# Side-chain swaps in a nanobody against a Pseudomonas transporter

How does a nanobody grip a surface rich in methionine? This site on a Pseudomonas transporter displays flexible, greasy side chains along its strands, with polar residues and loops around them. A binder has to fit that pliable surface while compensating any polar group it takes out of water.

Target sequence: MKPFALKGLRKTNGLLFGLLLTSFASTALAQVEVKVEDPWVRATVPSQPATGAFMRLTASEDVKLVRVSSPVAAKTELHEMTMKDGVMTMKPLPSLQLPANQPVTLDTHGYHIMLINPKEQIKEGATVPLTLTVVDDAGNETSVKVDAPVRPLASGEDDLPD

Starting nanobody: QVQLVESGGGLVQAGGSLRLSCAASGFTGGIPAMAWFRRAPGKEREFVAAIFGLIGATFYTDSVKGRFTISRDHAKNTVSLQMNSLRPEDTAVYYCAALTRDFTSGQGYDYWGQGTRVTVSA

Computed backbone of the complex, before any changes:
């Protein structure tokens, strides 16, 4: 018969009590919150190869916006548009910094989201679902869902904000 | 082969308005980036306004902000420049330009129109 005496030596109730107390503390941590203001998507004509999504983002902590997705487009990219000496340059960004509690604007003049190869024409009056993925400096990801109204295509020519 | 044809130039008194149009033909994809430049007598050509049509992004040189509006008529494949509150220093030949290449290159506009003359009298 093999010894069972090891069973009696391992009951230390104090260690089990300490482990139970520590395992509840980690559930109190709130995830990064990202406030999304004034989201919208520009309508398209039929077969238009891309359009933009725009919004103002305020994160509760320093994070990076690293991905955008939407079921309405084959591909999405973060872009920066700049103008130098009358020449437009538009480049994809791997990420966009969102400093804690500072609004970052995605607009037609600077940073924006490109919705590339929409699966169907994006029509005024529709709503486009977007999912934003942000990451903190520890590598924790948070997903943010946005429902963006579609604004008219034709109003952009005569009604663009200053 | 993209072709750009400007129209709408003329003689106008200071404080008046003109609307320039640029008819673009020969492009087959989405909406290219288009711009207006101008050349005053004895000066280098300068940027006035631009539009990136896929997202409707517009840009203006500081001296025309609030007075000029660039727009696109999607039904007619035209880009327009509404010029209000015109000043004698706006006197120039106005050129339409298009950028159809990779926007990341920074190479500048690859198509230009022949220009339309705007004269603003005091």
């Amino acid at each position: 018969m093999k010894p069972f005496a090891l069973k009696g030596l391992r009951k230390t109730n104090g260690l089990l009590f300490g482990l139970l107390l520590t395992s509840f503390a980690s559930t109190a941590l709130a995830q990064v919150e990202v406030k999304v203001e004034d989201p919208w998507v520009r309508a398209t004509v039929p077969s238009q190869p891309a359009t933009g999504a725009f919004m103002r983002l305020t994160a509760s902590e320093d994070v990076k916006l690293v991905r955008v997705s939407s079921p309405v487009a084959a591909k999405t990219e973060l872009h920066e548009m700049t103008m130098k000496d009358g020449v437009m340059t538009m480049k994809p960004l791997p990420s966009l910094q969102l400093p804690a509690n500072q609004p970052v604007t995605l607009d037609t003049h600077g940073y924006h989201i490109m919705l590339i190869n929409p699966k169907e024409q994006i029509k005024e009056g529709a709503t486009v679902p977007l999912t934003l993925t942000v990451v903190d400096d520890a590598g924790n990801e948070t997903s943010v869902k946005v429902d963006a109204p579609v604004r008219p295509l034709a109003s952009g020519e005569d009604d663009l904000p200053d | 082969q993209v072709q750009l044809v400007e129209s709408g130039g003329g003689l106008v008194q200071a404080g008046g308005s003109l609307r320039l149009s640029c008819a673009a033909s020969g492009f087959t994809g989405g909406i290219p980036a288009m711009a207006w430049f101008r050349r005053a007598p004895g000066k280098e050509r300068e940027f006035v306004a631009a539009i990136f049509g896929l997202i409707g992004a517009t840009f203006y040189t500081d001296s025309v902000k609030g007075r000029f509006t660039i727009s696109r008529d999607h039904a007619k494949n035209t880009v327009s420049l509404q010029m209000n509150s015109l000043r004698p220093e706006d006197t120039a030949v106005y050129y339409c330009a298009a950028l159809t290449r990779d926007f990341t290159s920074g190479q500048g506009y690859d198509y230009w129109g022949q220009g339309t003359r705007v004269t603003v009298s005091a």

All structures and binding outcomes here come from computation, and none has been measured. Numbering is sequential along each chain and follows no antibody scheme. Each step is compared with the current lead, initially the starting nanobody.

## Step 1: A33P

The CDR1 swap A33P makes the nanobody more likely to bind, by the model. Proline rests against target M88, as alanine does, so its ring may improve the fit or stiffen the loop. Elsewhere, binder Y109 gains target V87, while binder I55 leaves target F54. P33 is carried forward.

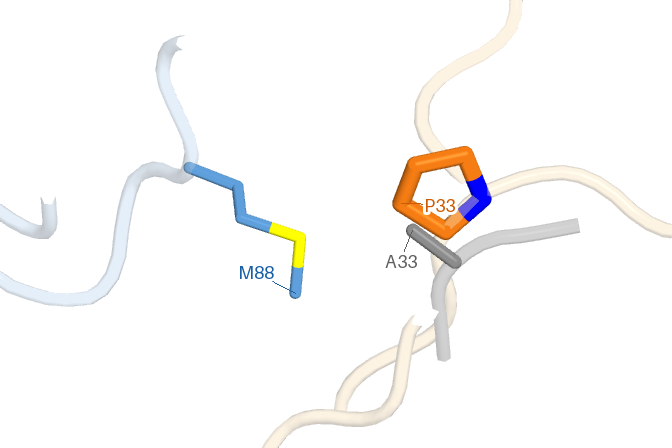
A33P beside target M88, with the old side chain gray, the new one orange and target residues blue. Each close-up shows one of several predicted models, with close polar atoms joined by dashes; the discussion ignores those that don't recur across predictions.

## Step 2: A57G

With A57G in CDR2, the predicted chance of binding is about the same. Removing the methyl group leaves this position only grazing target T108. Binder I55 gains contact with target T108 and F54, which may compensate. The current lead keeps A57.

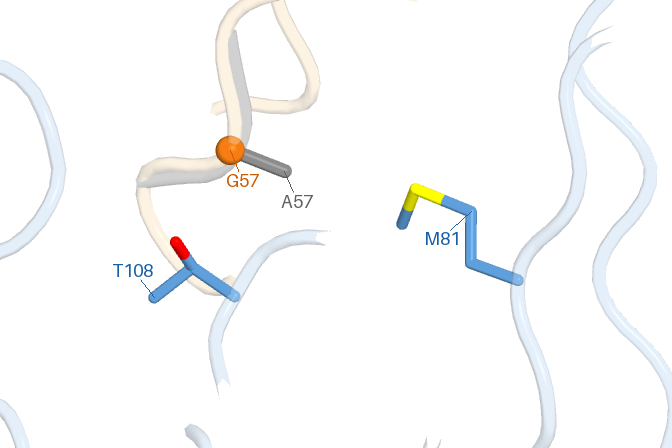
A57G with target M81 and T108.

## Step 3: G30F

By the model, G30F in CDR1 is more likely to bind. Glycine hardly reaches target P49, whereas phenylalanine lies against V45, S47, Q48 and P49 in that target loop. The ring probably helps by covering the nonpolar surfaces of valine and proline. F30 joins the current lead.

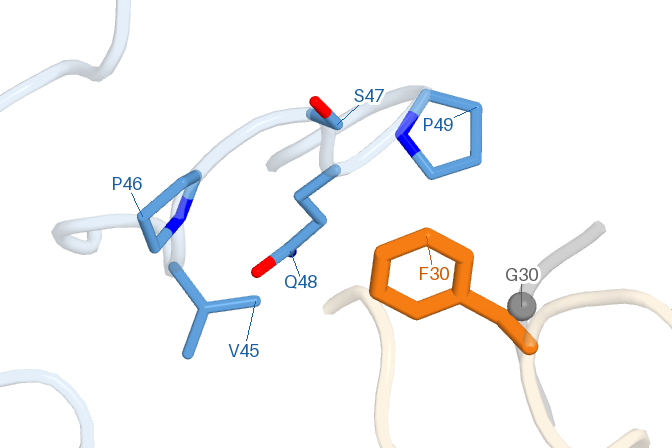
G30F with the target loop from V45 to P49.

## Step 4: F52N and A57G

Together, the CDR2 swaps F52N and A57G raise the modelled likelihood of binding. Phenylalanine touches target M81, M88 and M90, and the smaller asparagine keeps M88 and M90. G57 only brushes target T108 and H109. Between the swapped positions, binder L54 gains target A50, and binder I55 gains target M90 and T108.

Less bulk may let this loop settle differently. A57G alone is neutral in step 2, which points toward F52N, although the swaps could depend on each other. Both enter the current lead, alongside F30 and P33.

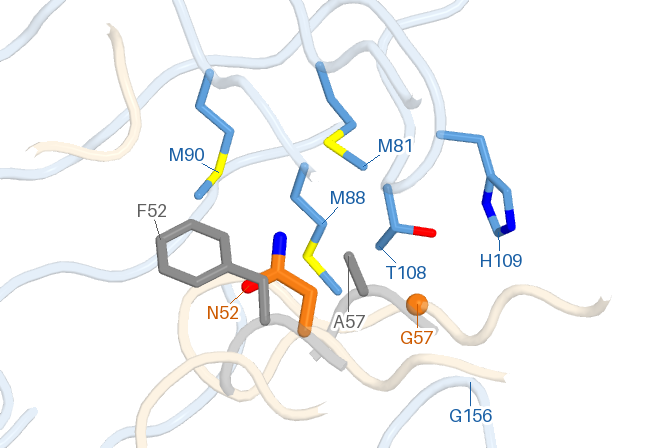
F52N and A57G with target M81, M88, M90, T108 and H109.

## Step 5: T104L

Swapping T104L in CDR3 leaves the design less likely to bind, by the model. Threonine skims the target strand from T89 to P92, while leucine meets target M114 and I116 instead. Binder N52 and I55 both lose target M90, and I55 also loses target T51. The new hydrophobic contact seems to come at the expense of CDR2 packing, and T104 stays.

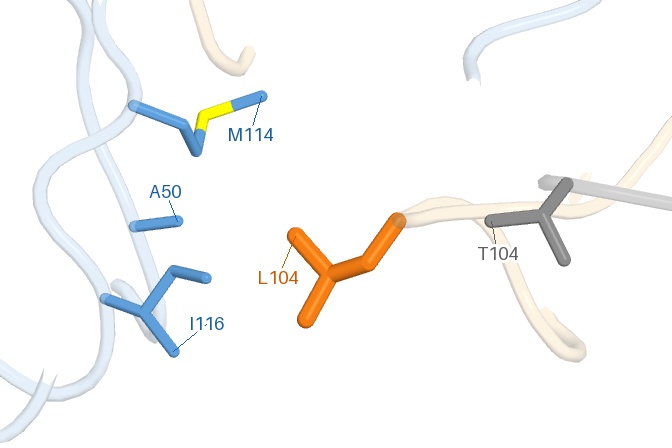
T104L with target A50, M114 and I116, the old binder overlaid on the new pose.

## Step 6: F103V

The model finds F103V in CDR3 about as likely to bind as the current lead. Valine gives up target M114 but preserves both the packing and the backbone-to-backbone hydrogen bond with target M90. This suggests that the aromatic ring is dispensable when those contacts survive. The swap is not adopted.

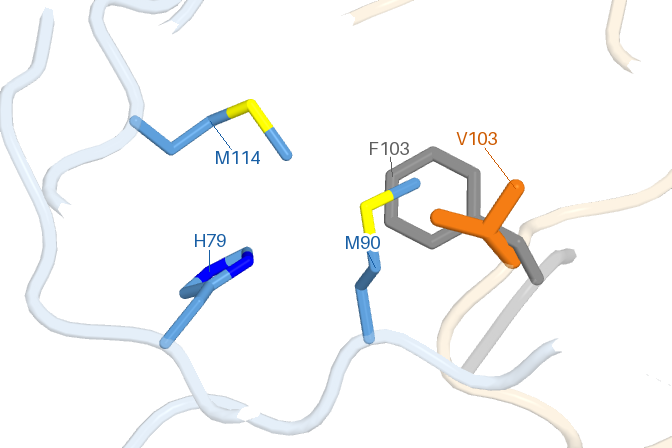
F103V with target H79, M90 and M114.

## Step 7: N52S

Predicted binding becomes less likely with N52S in CDR2. The shorter serine retains target M88 but not M90. Binder L54 loses its backbone hydrogen bond to target Q48, and binder I55 shifts from target T51 and G52 toward F54 and M81. Polarity alone is apparently not enough to hold this loop in place, so N52 remains.

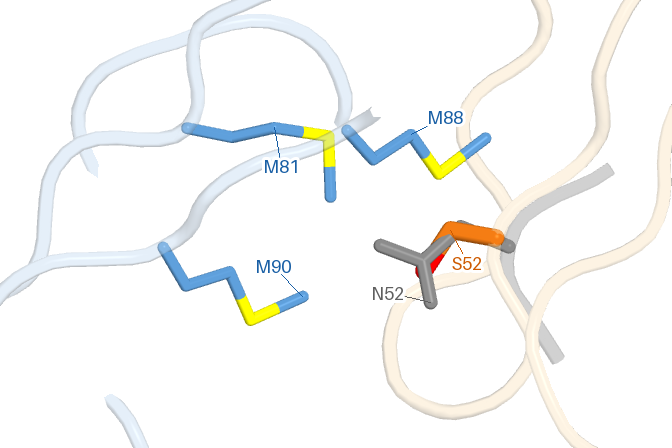
N52S with target M81, M88 and M90.

## Step 8: N52A and F103Y

Pairing N52A in CDR2 with F103Y in CDR3 gives a design the model rates less likely to bind. Like serine, alanine keeps only target M88, and CDR2 again loses its hydrogen bond to target Q48 and its contacts with target T51 and G52. Tyrosine still touches target M90 but loses the backbone hydrogen bond there, along with target M114. Either swap could be responsible, and neither is kept.

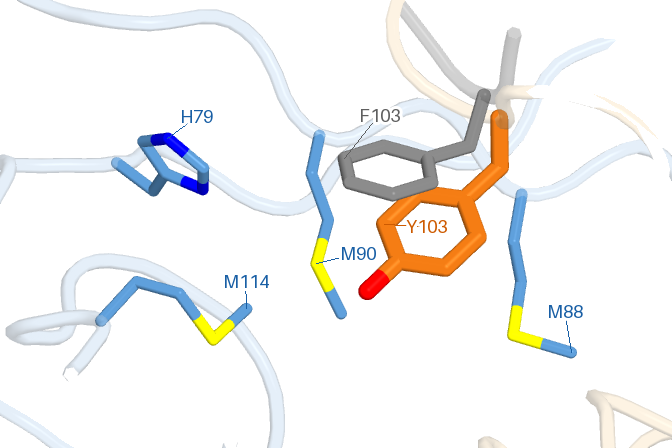
F103Y with target H79, M88, M90 and M114.

## Step 9: G57E and G106Y

With G57E in CDR2 and G106Y in CDR3, the nanobody is far less likely to bind, by the model. Both glycines make only glancing contact. Glutamate presses against target T108 and H109 and hydrogen-bonds to the H109 backbone. Tyrosine covers target M88 and M90 and pairs its backbone with that of M90.

Those gains do not explain the outcome, but losses elsewhere might: binder N52 leaves target M90, binder L54 loses its bond to target Q48, and binder I55 leaves target T51. Partly burying a charge or restricting a glycine backbone could also be costly. The effects cannot be separated, and both glycines stay.

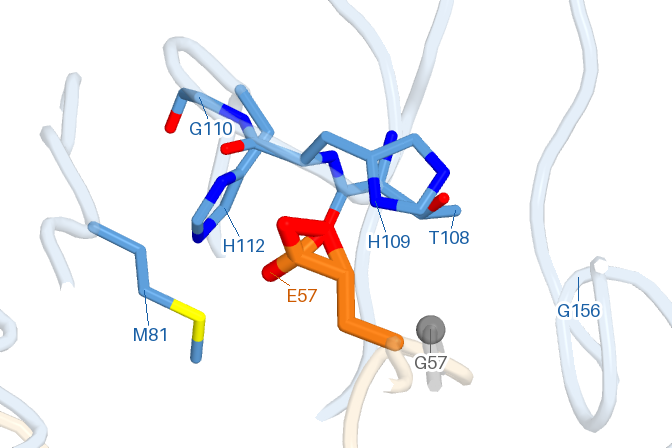
G57E with target M81, T108, H109 and H112.

## Step 10: L99Y

L99Y in CDR3 lowers the computed likelihood of binding. Leucine scarcely meets target M88, whereas tyrosine lies against it and hydrogen-bonds to its backbone. However, binder F30 loses target Q48, and binder F103 loses target M114. Making room for the ring may cost more than the new bond returns. The current lead keeps L99.

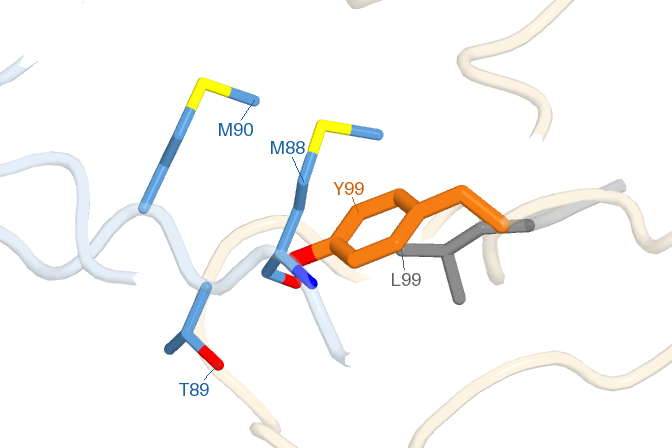
L99Y with target M88, T89 and M90.

## Step 11: Y109W

After Y109W in CDR3, the modelled chance of binding is essentially unchanged. Tryptophan can also donate a hydrogen bond, and it preserves the one to the backbone of target G86. Its packing moves from target G86 and V87 to M88, apparently an even trade. Y109 is retained.

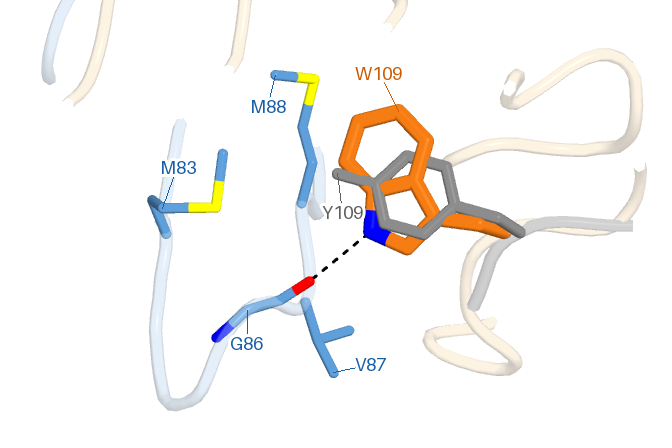
Y109W with target M83, G86, V87 and M88.

## Step 12: I55Y

The CDR2 variant I55Y is less likely to bind, according to the model. Tyrosine keeps isoleucine's contacts with target T51, G52, M90, T108, H112 and M114, adds F54 and hydrogen-bonds to H112. Its neighbors fare worse: binder L54 loses target P49 and A50, and binder N52 loses target M90. The larger side chain may wedge the rest of the loop away, and I55 stays.

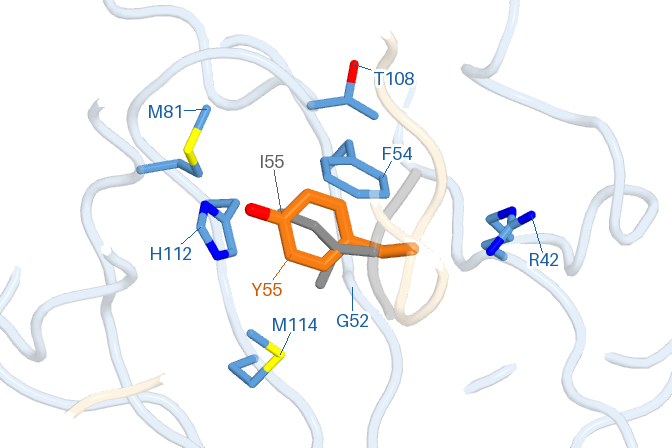
I55Y with target G52, F54, T108, H112 and M114.

## Step 13: N52M

N52M in CDR2 makes binding far less likely, by the model. Methionine touches target M81 and M88 but gives up M90. Binder L54 loses target A50 and its bond to target Q48, and binder I55 comes off target T51. Matching a greasy patch with a greasy residue seems to matter less here than seating the loop. The swap is dropped.

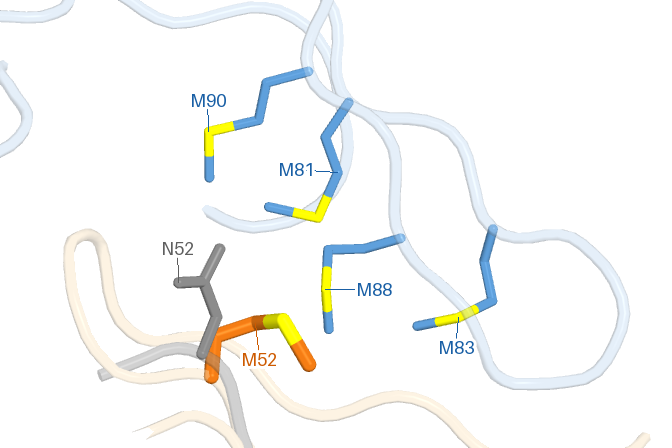
N52M with target M81, M83, M88 and M90.

## Step 14: F30M and N52Q

The model rates F30M in CDR1 plus N52Q in CDR2 as less likely to bind. Where phenylalanine covers target V45, Q48 and P49, methionine finds no lasting contact, though binder I31 picks up target V45. Glutamine keeps target M88 and M90 and extends to M81, yet binder I55 loses target T51 and G52. The missing ring, the longer amide or both may be to blame. The current lead is unchanged.

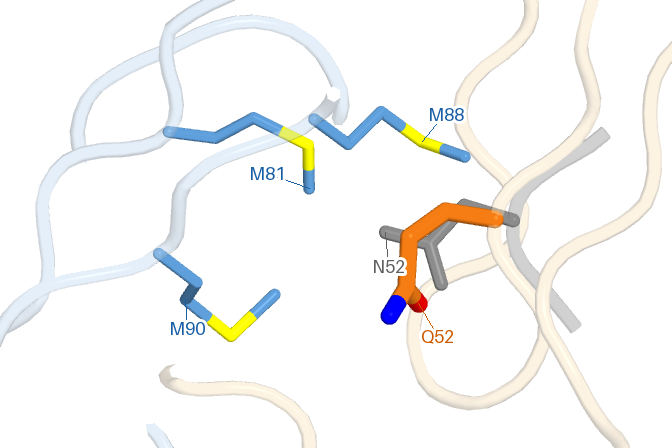
N52Q with target M81, M88 and M90.

## Step 15: N52G and Y109E

Combining N52G in CDR2 with Y109E in CDR3 leaves the design far less likely to bind in the prediction. Glycine loses target M90 and only grazes M88 and E157, while CDR2 again loses its bond to target Q48 and its contact with T51. Glutamate makes no stable contact, forfeiting tyrosine's hydrogen bond to target G86 and its packing against G86 and V87. Weakening separate parts of the interface at once may explain the large drop. Neither swap is kept.

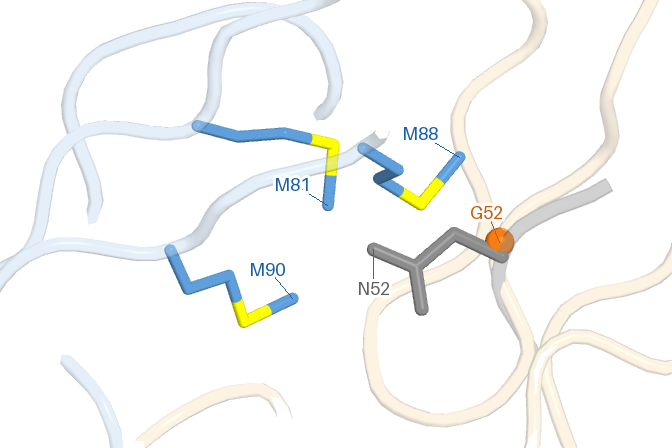
N52G with target M81, M88 and M90.

## The final lead: G30F, A33P, F52N and A57G

The best design overall is the one from step 4. By the model, it is far more likely to bind than the starting nanobody, and its interface is predicted with confidence.

Final sequence: QVQLVESGGGLVQAGGSLRLSCAASGFTGFIPPMAWFRRAPGKEREFVAAINGLIGGTFYTDSVKGRFTISRDHAKNTVSLQMNSLRPEDTAVYYCAALTRDFTSGQGYDYWGQGTRVTVSA

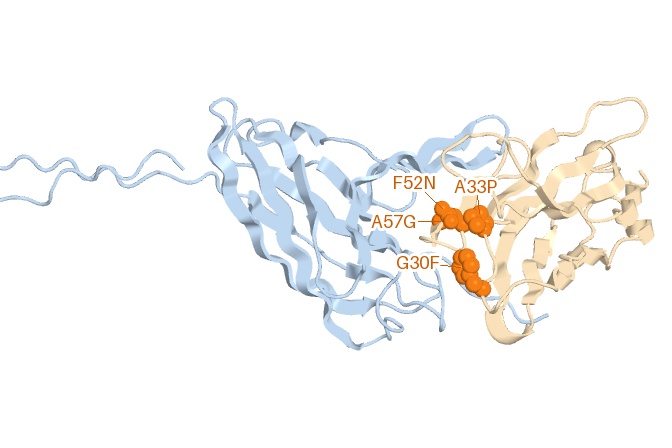
The final complex, with the target pale blue, the binder pale orange and the side chains changed from the start as orange spheres.

## What this target wants from a binder

The predictions favor nonpolar cover for the target's methionines, supplied by binder P33 on target M88, binder F59 on target M81, M83 and M88, and binder L54 and I55 on target M90 and M114. They also favor an aromatic ring at binder position 30, against target V45, Q48 and P49.

In CDR2, the preferred combination is asparagine at 52, isoleucine at 55 and glycine at 57. Every design that replaces N52, whether with something smaller or larger, is less likely to bind by the model and loses the contact between binder I55 and target T51, although several carry a second swap.

CDR3 appears more tolerant where its hydrogen bonds to the target backbone survive. Phenylalanine or valine serves at binder 103, opposite target M90, and tyrosine or tryptophan serves at binder 109, opposite target G86.

The predictions disfavor tyrosine at binder 55 or 99 and leucine at 104. Glutamate at 57 or 109 and tyrosine at 106 are suspect, though they appear only in paired swaps. Above all, the predictions argue against adding a local contact at the cost of those the neighboring residues already make.